# A nanobody against an MqsA family antitoxin

The starting design is a nanobody that lays its CDR3 along a strand of the target, an MqsA family antitoxin from a bacterial type II toxin-antitoxin system.

Target: MKNNYGDCMYCGGHILEKHDRVDYRYHGQLFIMENVPTGICTQCGEKFLTAKISKKLEKEASKCHKPSKMVAIPVISIAA

Starting nanobody: QVQLQESGGGLVQAGGSLRLSCAASGRTDSISIMGWFRQAPGKEREFVAAIFWSGGSTNYADSVKGRFTISRDNAKNTVYLQMNSLKPEDTAVYYCAALAEGYSGYYVPYWGQGTQVTVSS

The predicted pose of the binder on its target:
């Protein structure tokens, strides 16, 4: 697969593609997107999503499809 | 989403100058960095110069420092690359690039189609 990230514009370092987990919020609802192709600069650590993948995450979040699993997320209120 | 259009490439003699332009259109409000890459035949695409939209900080590859200047038009989503003292090794396809702020600390790179710069000896 061609690398669509190029070198990092922050530091000039090499960007390596990996598949990662993205905690994705869409219109106030939280999703966990697994196996997402992402780029990370090996020199400075900045993270990248291609425009294609960014659109795909948005599309998946907007469909209200059946998720592969559900998880409970604790909600903690901070006392004043 | 973001479209980038380069212009200003061409053939120039060694020691000469050339100015590249790149206009951004579409959803440009999230662009945080614009810049230039180049790719010579048989080589990987390499970073040339970038300008940060906030504050106007610039960054240059060592191979072009002192010869190339990146700038932006304050009223437009346009960046320029002024290339002076050109050398044959600067021959490449030059690509405009932009980084848009994406979700949750990710950047989304966009690429232009490229413009050929040829420097003859």
């Amino acid at each position: 697969m061609k690398n669509n990230y190029g070198d990092c514009m922050y530091c000039g370092g090499h960007i390596l593609e990996k598949h990662d987990r993205v905690d994705y919020r869409y219109h106030g609802q939280l999703f966990i997107m697994e196996n997402v192709p992402t780029g990370i600069c090996t020199q400075c650590g900045e993270k990248f999503l291609t425009a294609k993948i960014s659109k795909k995450l948005e599309k998946e979040a907007s469909k209200c499809h059946k998720p592969s699993k559900m998880v409970a997320i604790p909600v903690i209120s901070i006392a004043a | 989403q973001v479209q980038l259009q380069e212009s200003g490439g061409g053939l120039v003699q060694a020691g000469g100058s050339l100015r590249l332009s790149c206009a951004a259109s579409g959803r440009t409000d999230s662009i945080s960095i614009m810049g230039w890459f180049r790719q010579a035949p048989g080589k990987e695409r390499e970073f040339v110069a970038a300008i940060f939209w906030s504050g106007g900080s610039t960054n240059y590859a060592d191979s072009v420092k002192g010869r190339f200047t990146i700038s932006r038009d304050n009223a437009k989503n346009t960046v320029y690359l002024q290339m002076n003292s050109l050398k044959p090794e600067d021959t490449a396809v030059y690509y405009c690039a932009a980084l848009a702020e994406g979700y949750s600390g990710y950047y989304v790179p966009y690429w232009g189609q490229g413009t050929q710069v040829t420097v003859s000896s």

All structures and effects here come from computed predictions and may differ from real binding. Numbering is sequential along each chain, rather than by an antibody scheme.

Binder Tyr107 pairs its backbone with target Lys47 and Leu49, while binder Tyr103 and Tyr106 reach the neighbouring strand around target Val22 to Arg25. The target's N-terminal loop rests on the nanobody's body, with target Met9 against binder Ile33, Phe37, Ala97 and Leu99. Each step edits the working design, the best so far.

## The middle of CDR3

We begin with Y107N, replacing a tyrosine that hydrogen-bonds to target Tyr10 and leans on Phe48. With this edit, the modelled complex seems far more tightly bound, and it becomes the working design. Asparagine keeps those contacts and the strand pairing, adding hydrogen bonds to target Glu46 and the Lys47 backbone. The smaller side chain probably fits better here, with polar partners in reach.

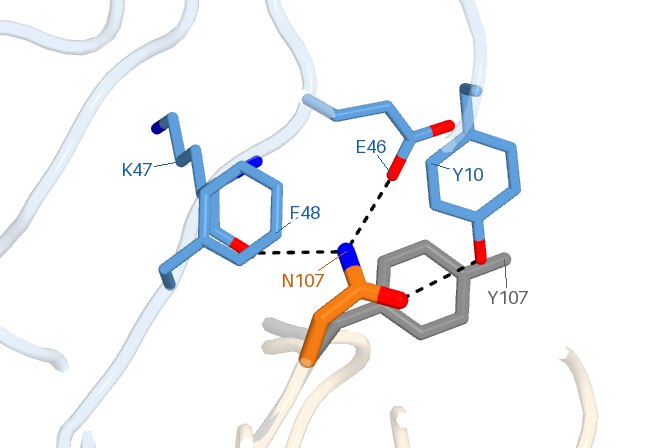
Y107N beside target Tyr10, Glu46, Lys47 and Phe48, with the old side chain gray, the new one orange and the target blue. In every panel, a dashed line is a polar contact in that particular model; only those that persist from model to model count as bonds in the text.

Next, N107P replaces that asparagine, and V108K a valine touching target Ala51 and Ser54. Basically, the pair pushes predicted binding sharply downward, and we keep neither. No reliable docking emerges. Proline lacks the backbone NH used in strand pairing, a plausible cause, though the lysine may contribute.

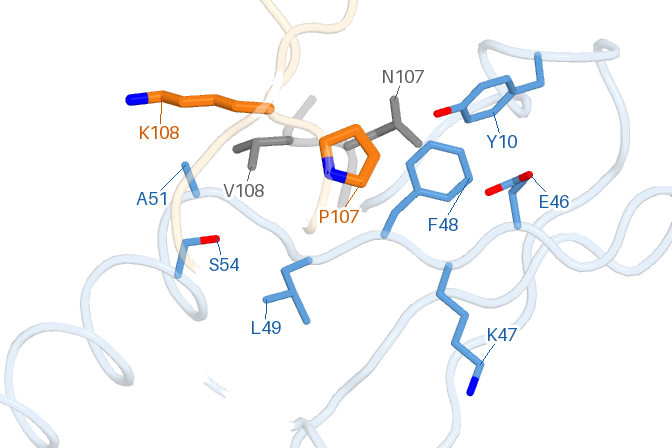
N107P and V108K near target Tyr10, Phe48, Leu49, Ala51 and Ser54.

N107I swaps the same hydrogen-bonding asparagine for a branched hydrocarbon. For this binder, the edit is predicted to hinder binding, so asparagine stays. Isoleucine preserves the pairing and touches target Tyr10, Glu46 and Phe48, but losing the side-chain hydrogen bonds probably costs it in this setting.

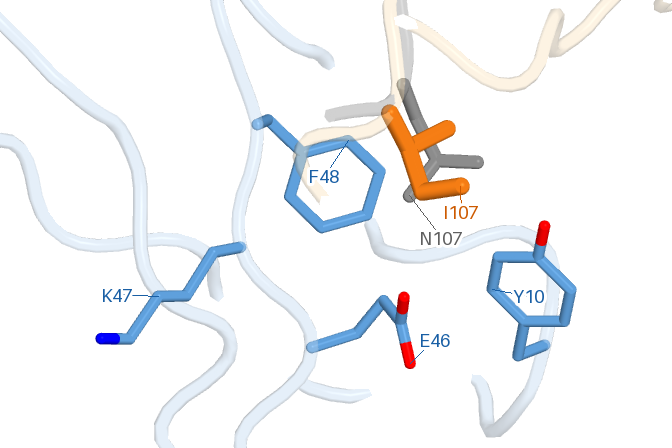
N107I among target Tyr10, Glu46, Lys47 and Phe48.

## Around target Tyr10

S32N alters a CDR1 serine that grazes target Tyr10, and F52L a CDR2 phenylalanine resting on that ring. Together they seem to enhance predicted affinity, and both are carried forward. Asparagine still only grazes Tyr10 and leucine still rests on it, so the contacts neither explain the gain nor single out an edit.

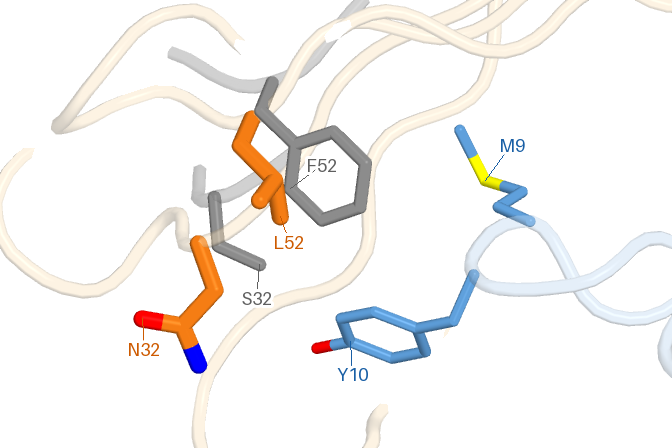
S32N and F52L near target Met9 and Tyr10.

## CDR3 across the target's strands

V108T puts a hydroxyl on a valine lying against target Ala51. With it, the modelled complex seems just as tightly bound, and valine stays. Threonine touches target Thr50 and Ala51 and hydrogen-bonds to the Leu49 backbone, perhaps only repaying the cost of taking its hydroxyl from water.

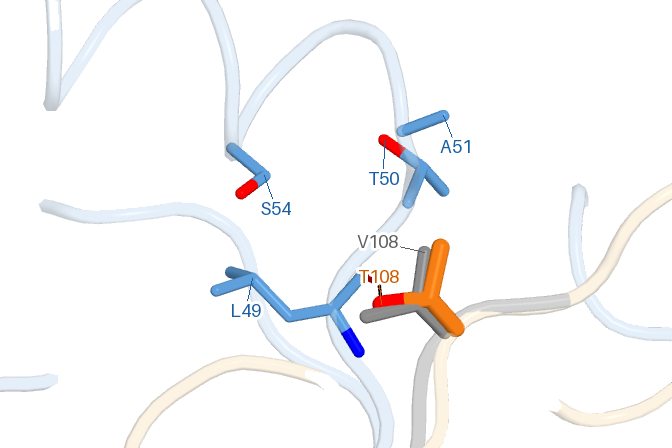
V108T beside target Leu49, Thr50, Ala51 and Ser54.

Y106V shrinks a tyrosine spread over target Val22, Thr38, Lys47, Phe48 and Leu49. Basically, this pushes computed binding steeply downward, and it is dropped. Valine reaches only Lys47 and Leu49 of that patch. With CDR3 arranged as it is here, the lost coverage seems to go uncompensated.

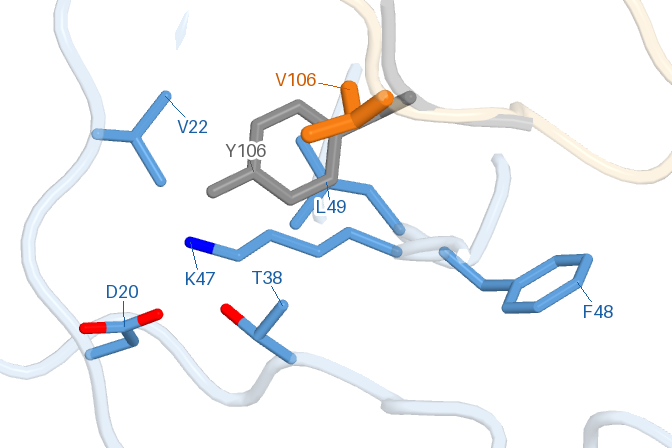
Y106V with target Val22, Thr38, Lys47, Phe48 and Leu49.

Y103S removes a ring that lies against target Tyr24 and Arg25 and hydrogen-bonds to the latter's backbone. For this binder, the edit is binding-neutral in the prediction and is not adopted. Serine keeps a bond to that backbone and adds one to Tyr24, suggesting the ring is dispensable.

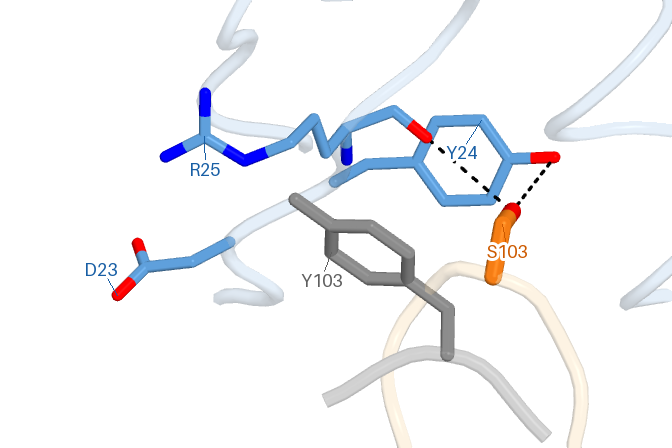
Y103S next to target Asp23, Tyr24 and Arg25.

G105Y enlarges a glycine that skims target Lys47, while N107I again replaces the asparagine bonded to target Tyr10 and Glu46. The pair seems to diminish predicted affinity greatly and is discarded. The model cannot place the binder with confidence. Isoleucine alone was milder, so I suspect the loop needs glycine's small size or flexibility.

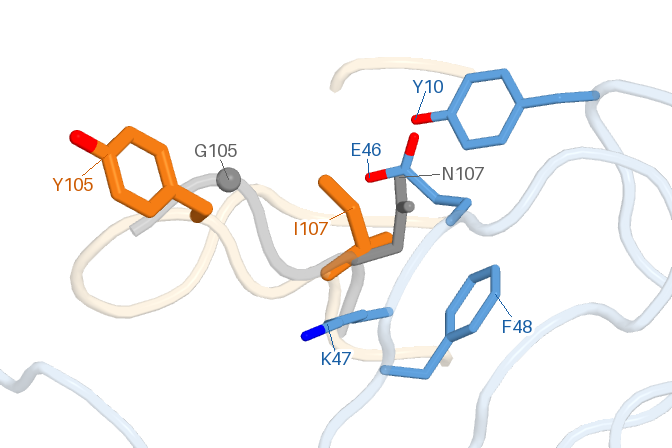
G105Y and N107I near target Tyr10, Glu46, Lys47 and Phe48.

A97I enlarges an alanine touching target Met9, and Y106H replaces the tyrosine spanning target Val22 to Leu49. With both, the modelled complex seems more loosely bound, so neither is kept. Histidine hydrogen-bonds to target Asp20 but loses Phe48. Isoleucine touches Met9 while binder Ile33 and Ala50 lose it, hinting at crowding. Either edit could be responsible.

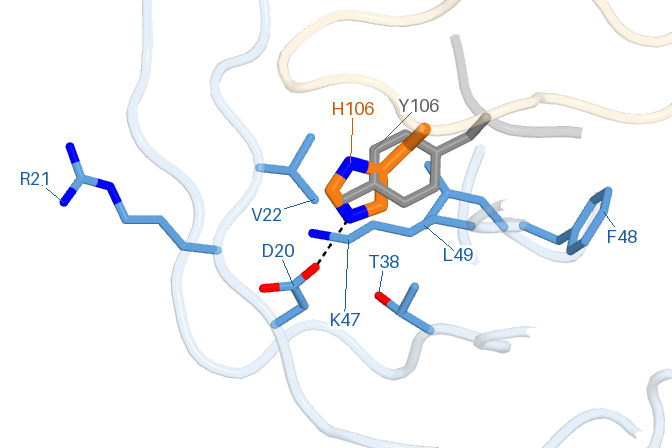
Y106H with target Asp20, Val22, Thr38, Lys47, Phe48 and Leu49.

Y103E puts an acid in place of the tyrosine on target Tyr24 and Arg25. Basically, it moves predicted binding nowhere, and tyrosine remains. Glutamate only brushes target Tyr24 through His27, again suggesting that this side chain contributes little.

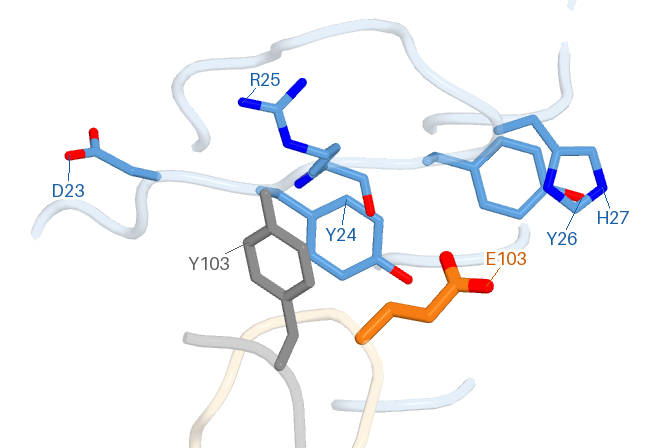
Y103E alongside target Tyr24, Arg25, Tyr26 and His27.

## Along target Lys47 to Ser54

N107I gives up the asparagine's bonds to target Tyr10 and Glu46, and P109V replaces a proline in glancing contact with target Tyr5 and Leu49 through Ala51. For this binder, the pair is predicted to help binding, and both join the working design. Isoleucine rests on target Glu46 and Phe48. Valine also meets Phe48, and its backbone bonds with target Leu49 and Ala51. Since isoleucine alone hurt earlier, the likeliest explanation is that removing proline frees an NH and extends the pairing, though P109V is never tested alone.

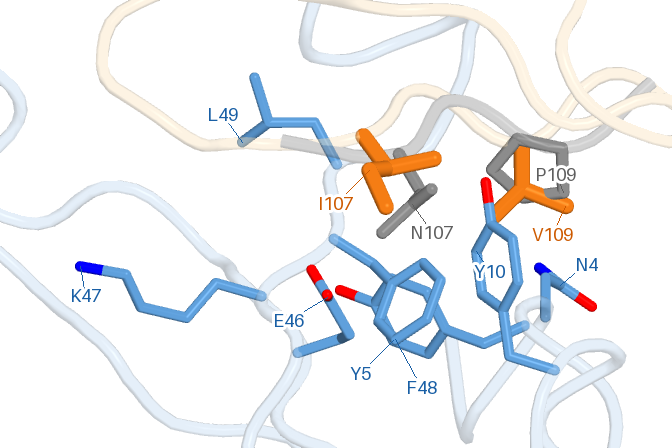
N107I and P109V among target Tyr5, Tyr10, Glu46, Phe48 and Leu49.

Y103S is tried in this new setting, where the tyrosine touches only target Tyr24. It seems to leave predicted affinity intact and is not retained. Serine scarcely reaches target Tyr24 and Arg25, consistent with an undemanding position.

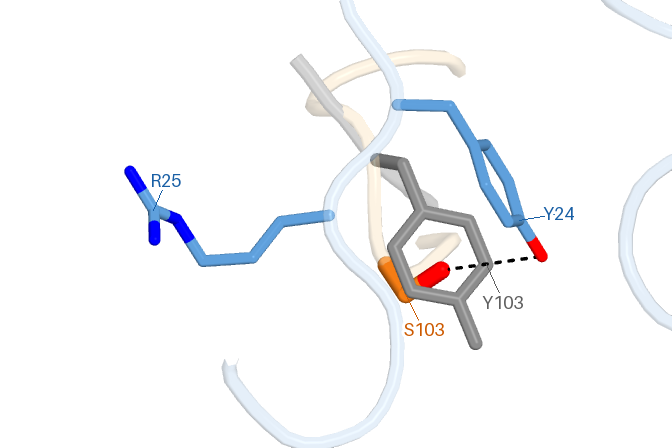
Y103S near target Tyr24 and Arg25.

Y106V replaces the broadly contacting tyrosine, now also bonded to target Asp20, and V108T the valine against target Ala51 and Ser54. With both, the modelled complex seems more tightly bound, and they are carried forward. Valine sits on target Tyr24 and Leu49, threonine hydrogen-bonds to Ser54, and binder Ser104 gains backbone pairing with target Arg25, although binder Ile107 loses its pairing with target Lys47. Separately, these edits were very harmful and neutral, respectively. The loop appears to settle differently now, perhaps helped by the intervening changes at binder positions 107 and 109.

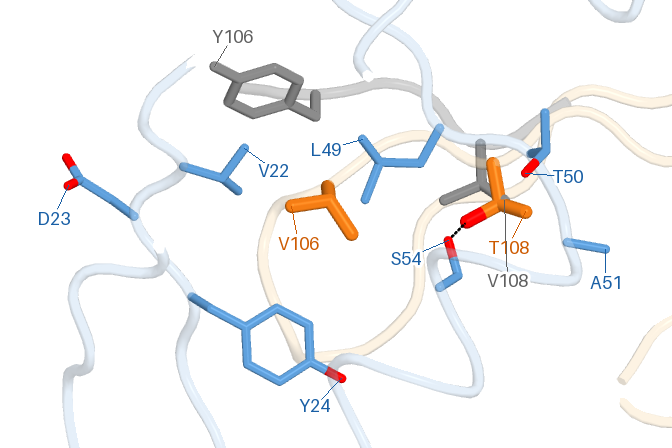
Y106V and V108T with target Val22, Tyr24, Leu49, Ala51 and Ser54.

S104K replaces the serine touching target Tyr24 and paired with Arg25, while I107V trims the isoleucine on target Glu46 and Phe48. Basically, they push predicted binding downward, and both are dropped. Lysine finds no stable partner, and valine keeps Phe48 but loses Glu46. The lost pairing with Arg25 may matter, but the edits cannot be separated.

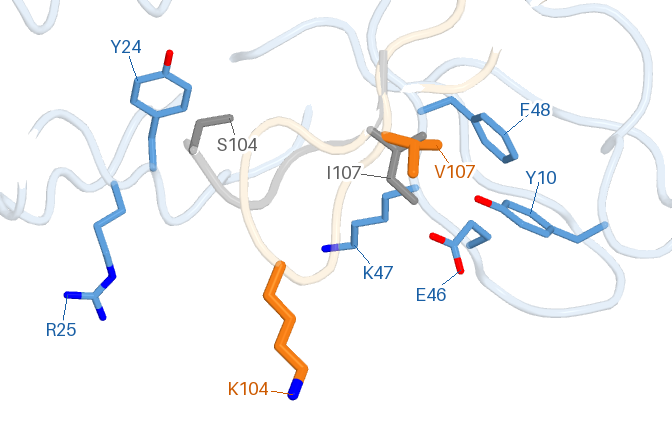
S104K and I107V near target Tyr24, Arg25, Glu46 and Phe48.

## Beneath target Met9

G35D adds a carboxylate at a CDR1 glycine that target Met9 only just reaches. For this binder, it is predicted to hinder binding severely, so glycine stays. Aspartate presses against the methionine, probably burying an unpartnered charge in space the target needs.

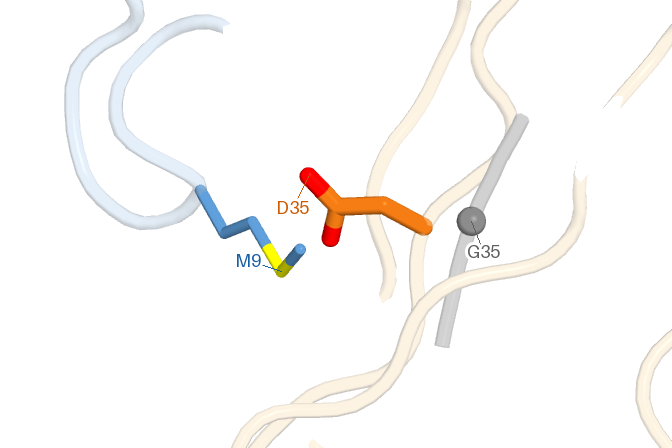
G35D beside target Met9.

## The tip and middle of CDR3

Y103R replaces a tyrosine now just brushing target Arg25, and I107S the isoleucine on target Glu46 and Phe48. Together they seem to diminish predicted affinity and are set aside. Arginine touches target Tyr24 and Tyr26, forms a salt bridge with Glu58 and takes over backbone pairing with Arg25. Serine retains only its backbone bond to target Leu49. Given the earlier tolerance at binder position 103, the lost packing at 107 is the likelier cost.

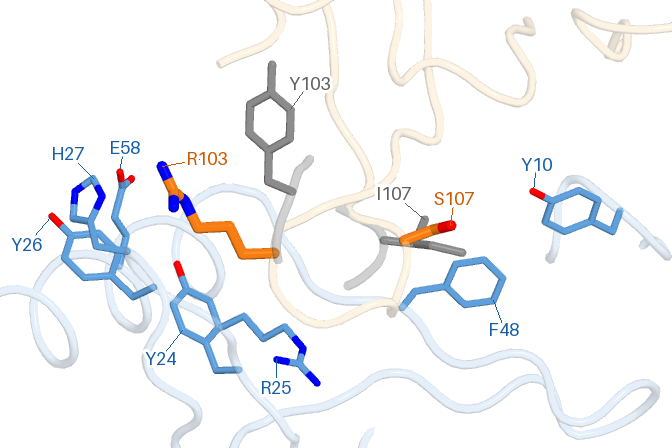
Y103R and I107S with target Tyr24, Arg25, Tyr26, Phe48 and Glu58.

I107Y restores the original tyrosine in place of that same isoleucine. With it, the modelled complex seems much more loosely bound, and isoleucine stays. The ring touches target Tyr10 and Phe48, but binder Ser104 loses its pairing with target Arg25, and binder Val106 leaves target Tyr24. As in the first step, tyrosine looks too bulky here.

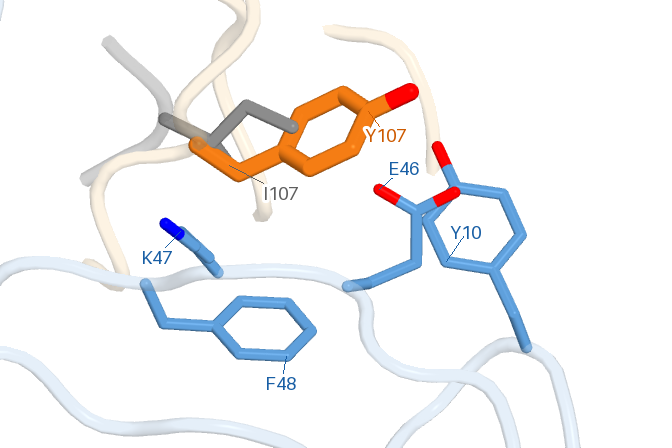
I107Y among target Tyr10, Glu46, Lys47 and Phe48.

## The Met9 pocket and the adjoining strands

I33A and L99S shorten side chains that both touch target Met9 and Tyr10, with the leucine also reaching Phe48. Basically, the pair pushes computed binding downward and is not kept. Alanine retains only Tyr10, and serine hardly reaches its former partners. Thinner hydrophobic packing is the likely cost, though each edit's share is unknown.

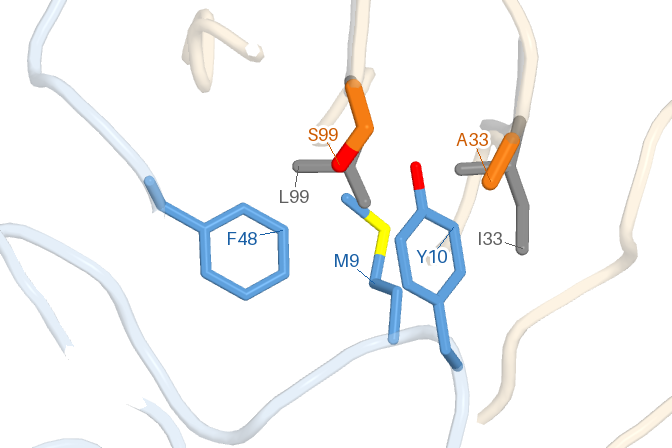
I33A and L99S around target Met9, Tyr10 and Phe48.

G35Q enlarges the glycine near target Met9, and V106P replaces the valine on target Tyr24 and Leu49. For this binder, the pair is predicted to hinder binding badly, and both are rejected. No trustworthy arrangement emerges. Glutamine could crowd Met9, as aspartate may have, and proline could distort CDR3.

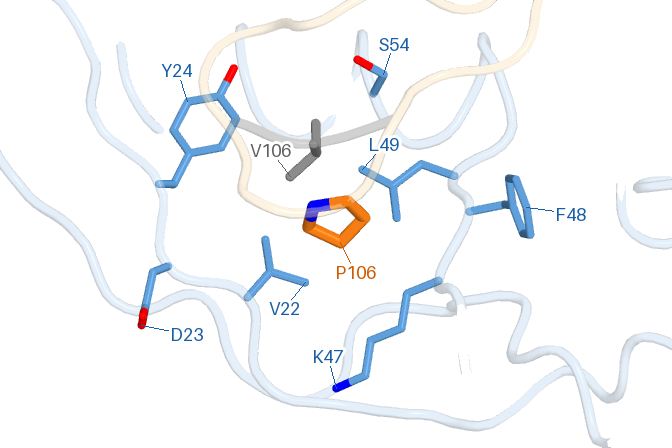
V106P near target Val22, Tyr24, Lys47, Phe48 and Leu49.

## What the target wants

The best design carries S32N, F52L, Y106V, Y107I, V108T and P109V. It is predicted to bind far better than the start, with a confidently modelled interface.

Final nanobody: QVQLQESGGGLVQAGGSLRLSCAASGRTDSINIMGWFRQAPGKEREFVAAILWSGGSTNYADSVKGRFTISRDNAKNTVYLQMNSLKPEDTAVYYCAALAEGYSGVITVYWGQGTQVTVSS

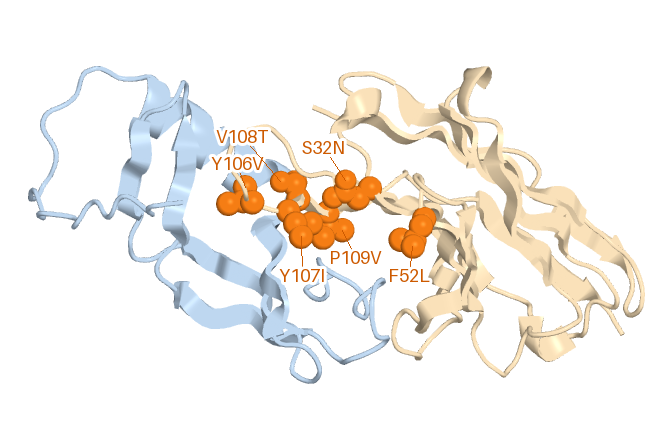
The final complex, with the target pale blue, the binder pale orange and side chains that differ from the start as orange spheres.

The predictions favor a CDR3 that pairs its backbone with the target, through binder Ile107 and Val109 to target Leu49, and binder Ser104 to target Arg25. Binder position 107 suits a medium side chain: asparagine in the original loop, or isoleucine alongside Val109, where both meet target Phe48. Binder position 106 favors tyrosine in the original loop, but valine works in the remodelled one, with binder Thr108 bonding to target Ser54. Binder position 103 tolerates serine and, where tested, glutamate.

For target Met9 and Tyr10, the predictions favor hydrophobic walls from binder Ile33, Phe37 and Leu99, with room left at binder Gly35. They argue against charge at that glycine and tyrosine at binder position 107. Less certainly, since these came in paired edits, they discourage proline at binder positions 106, 107 and 109, and bulk at 105.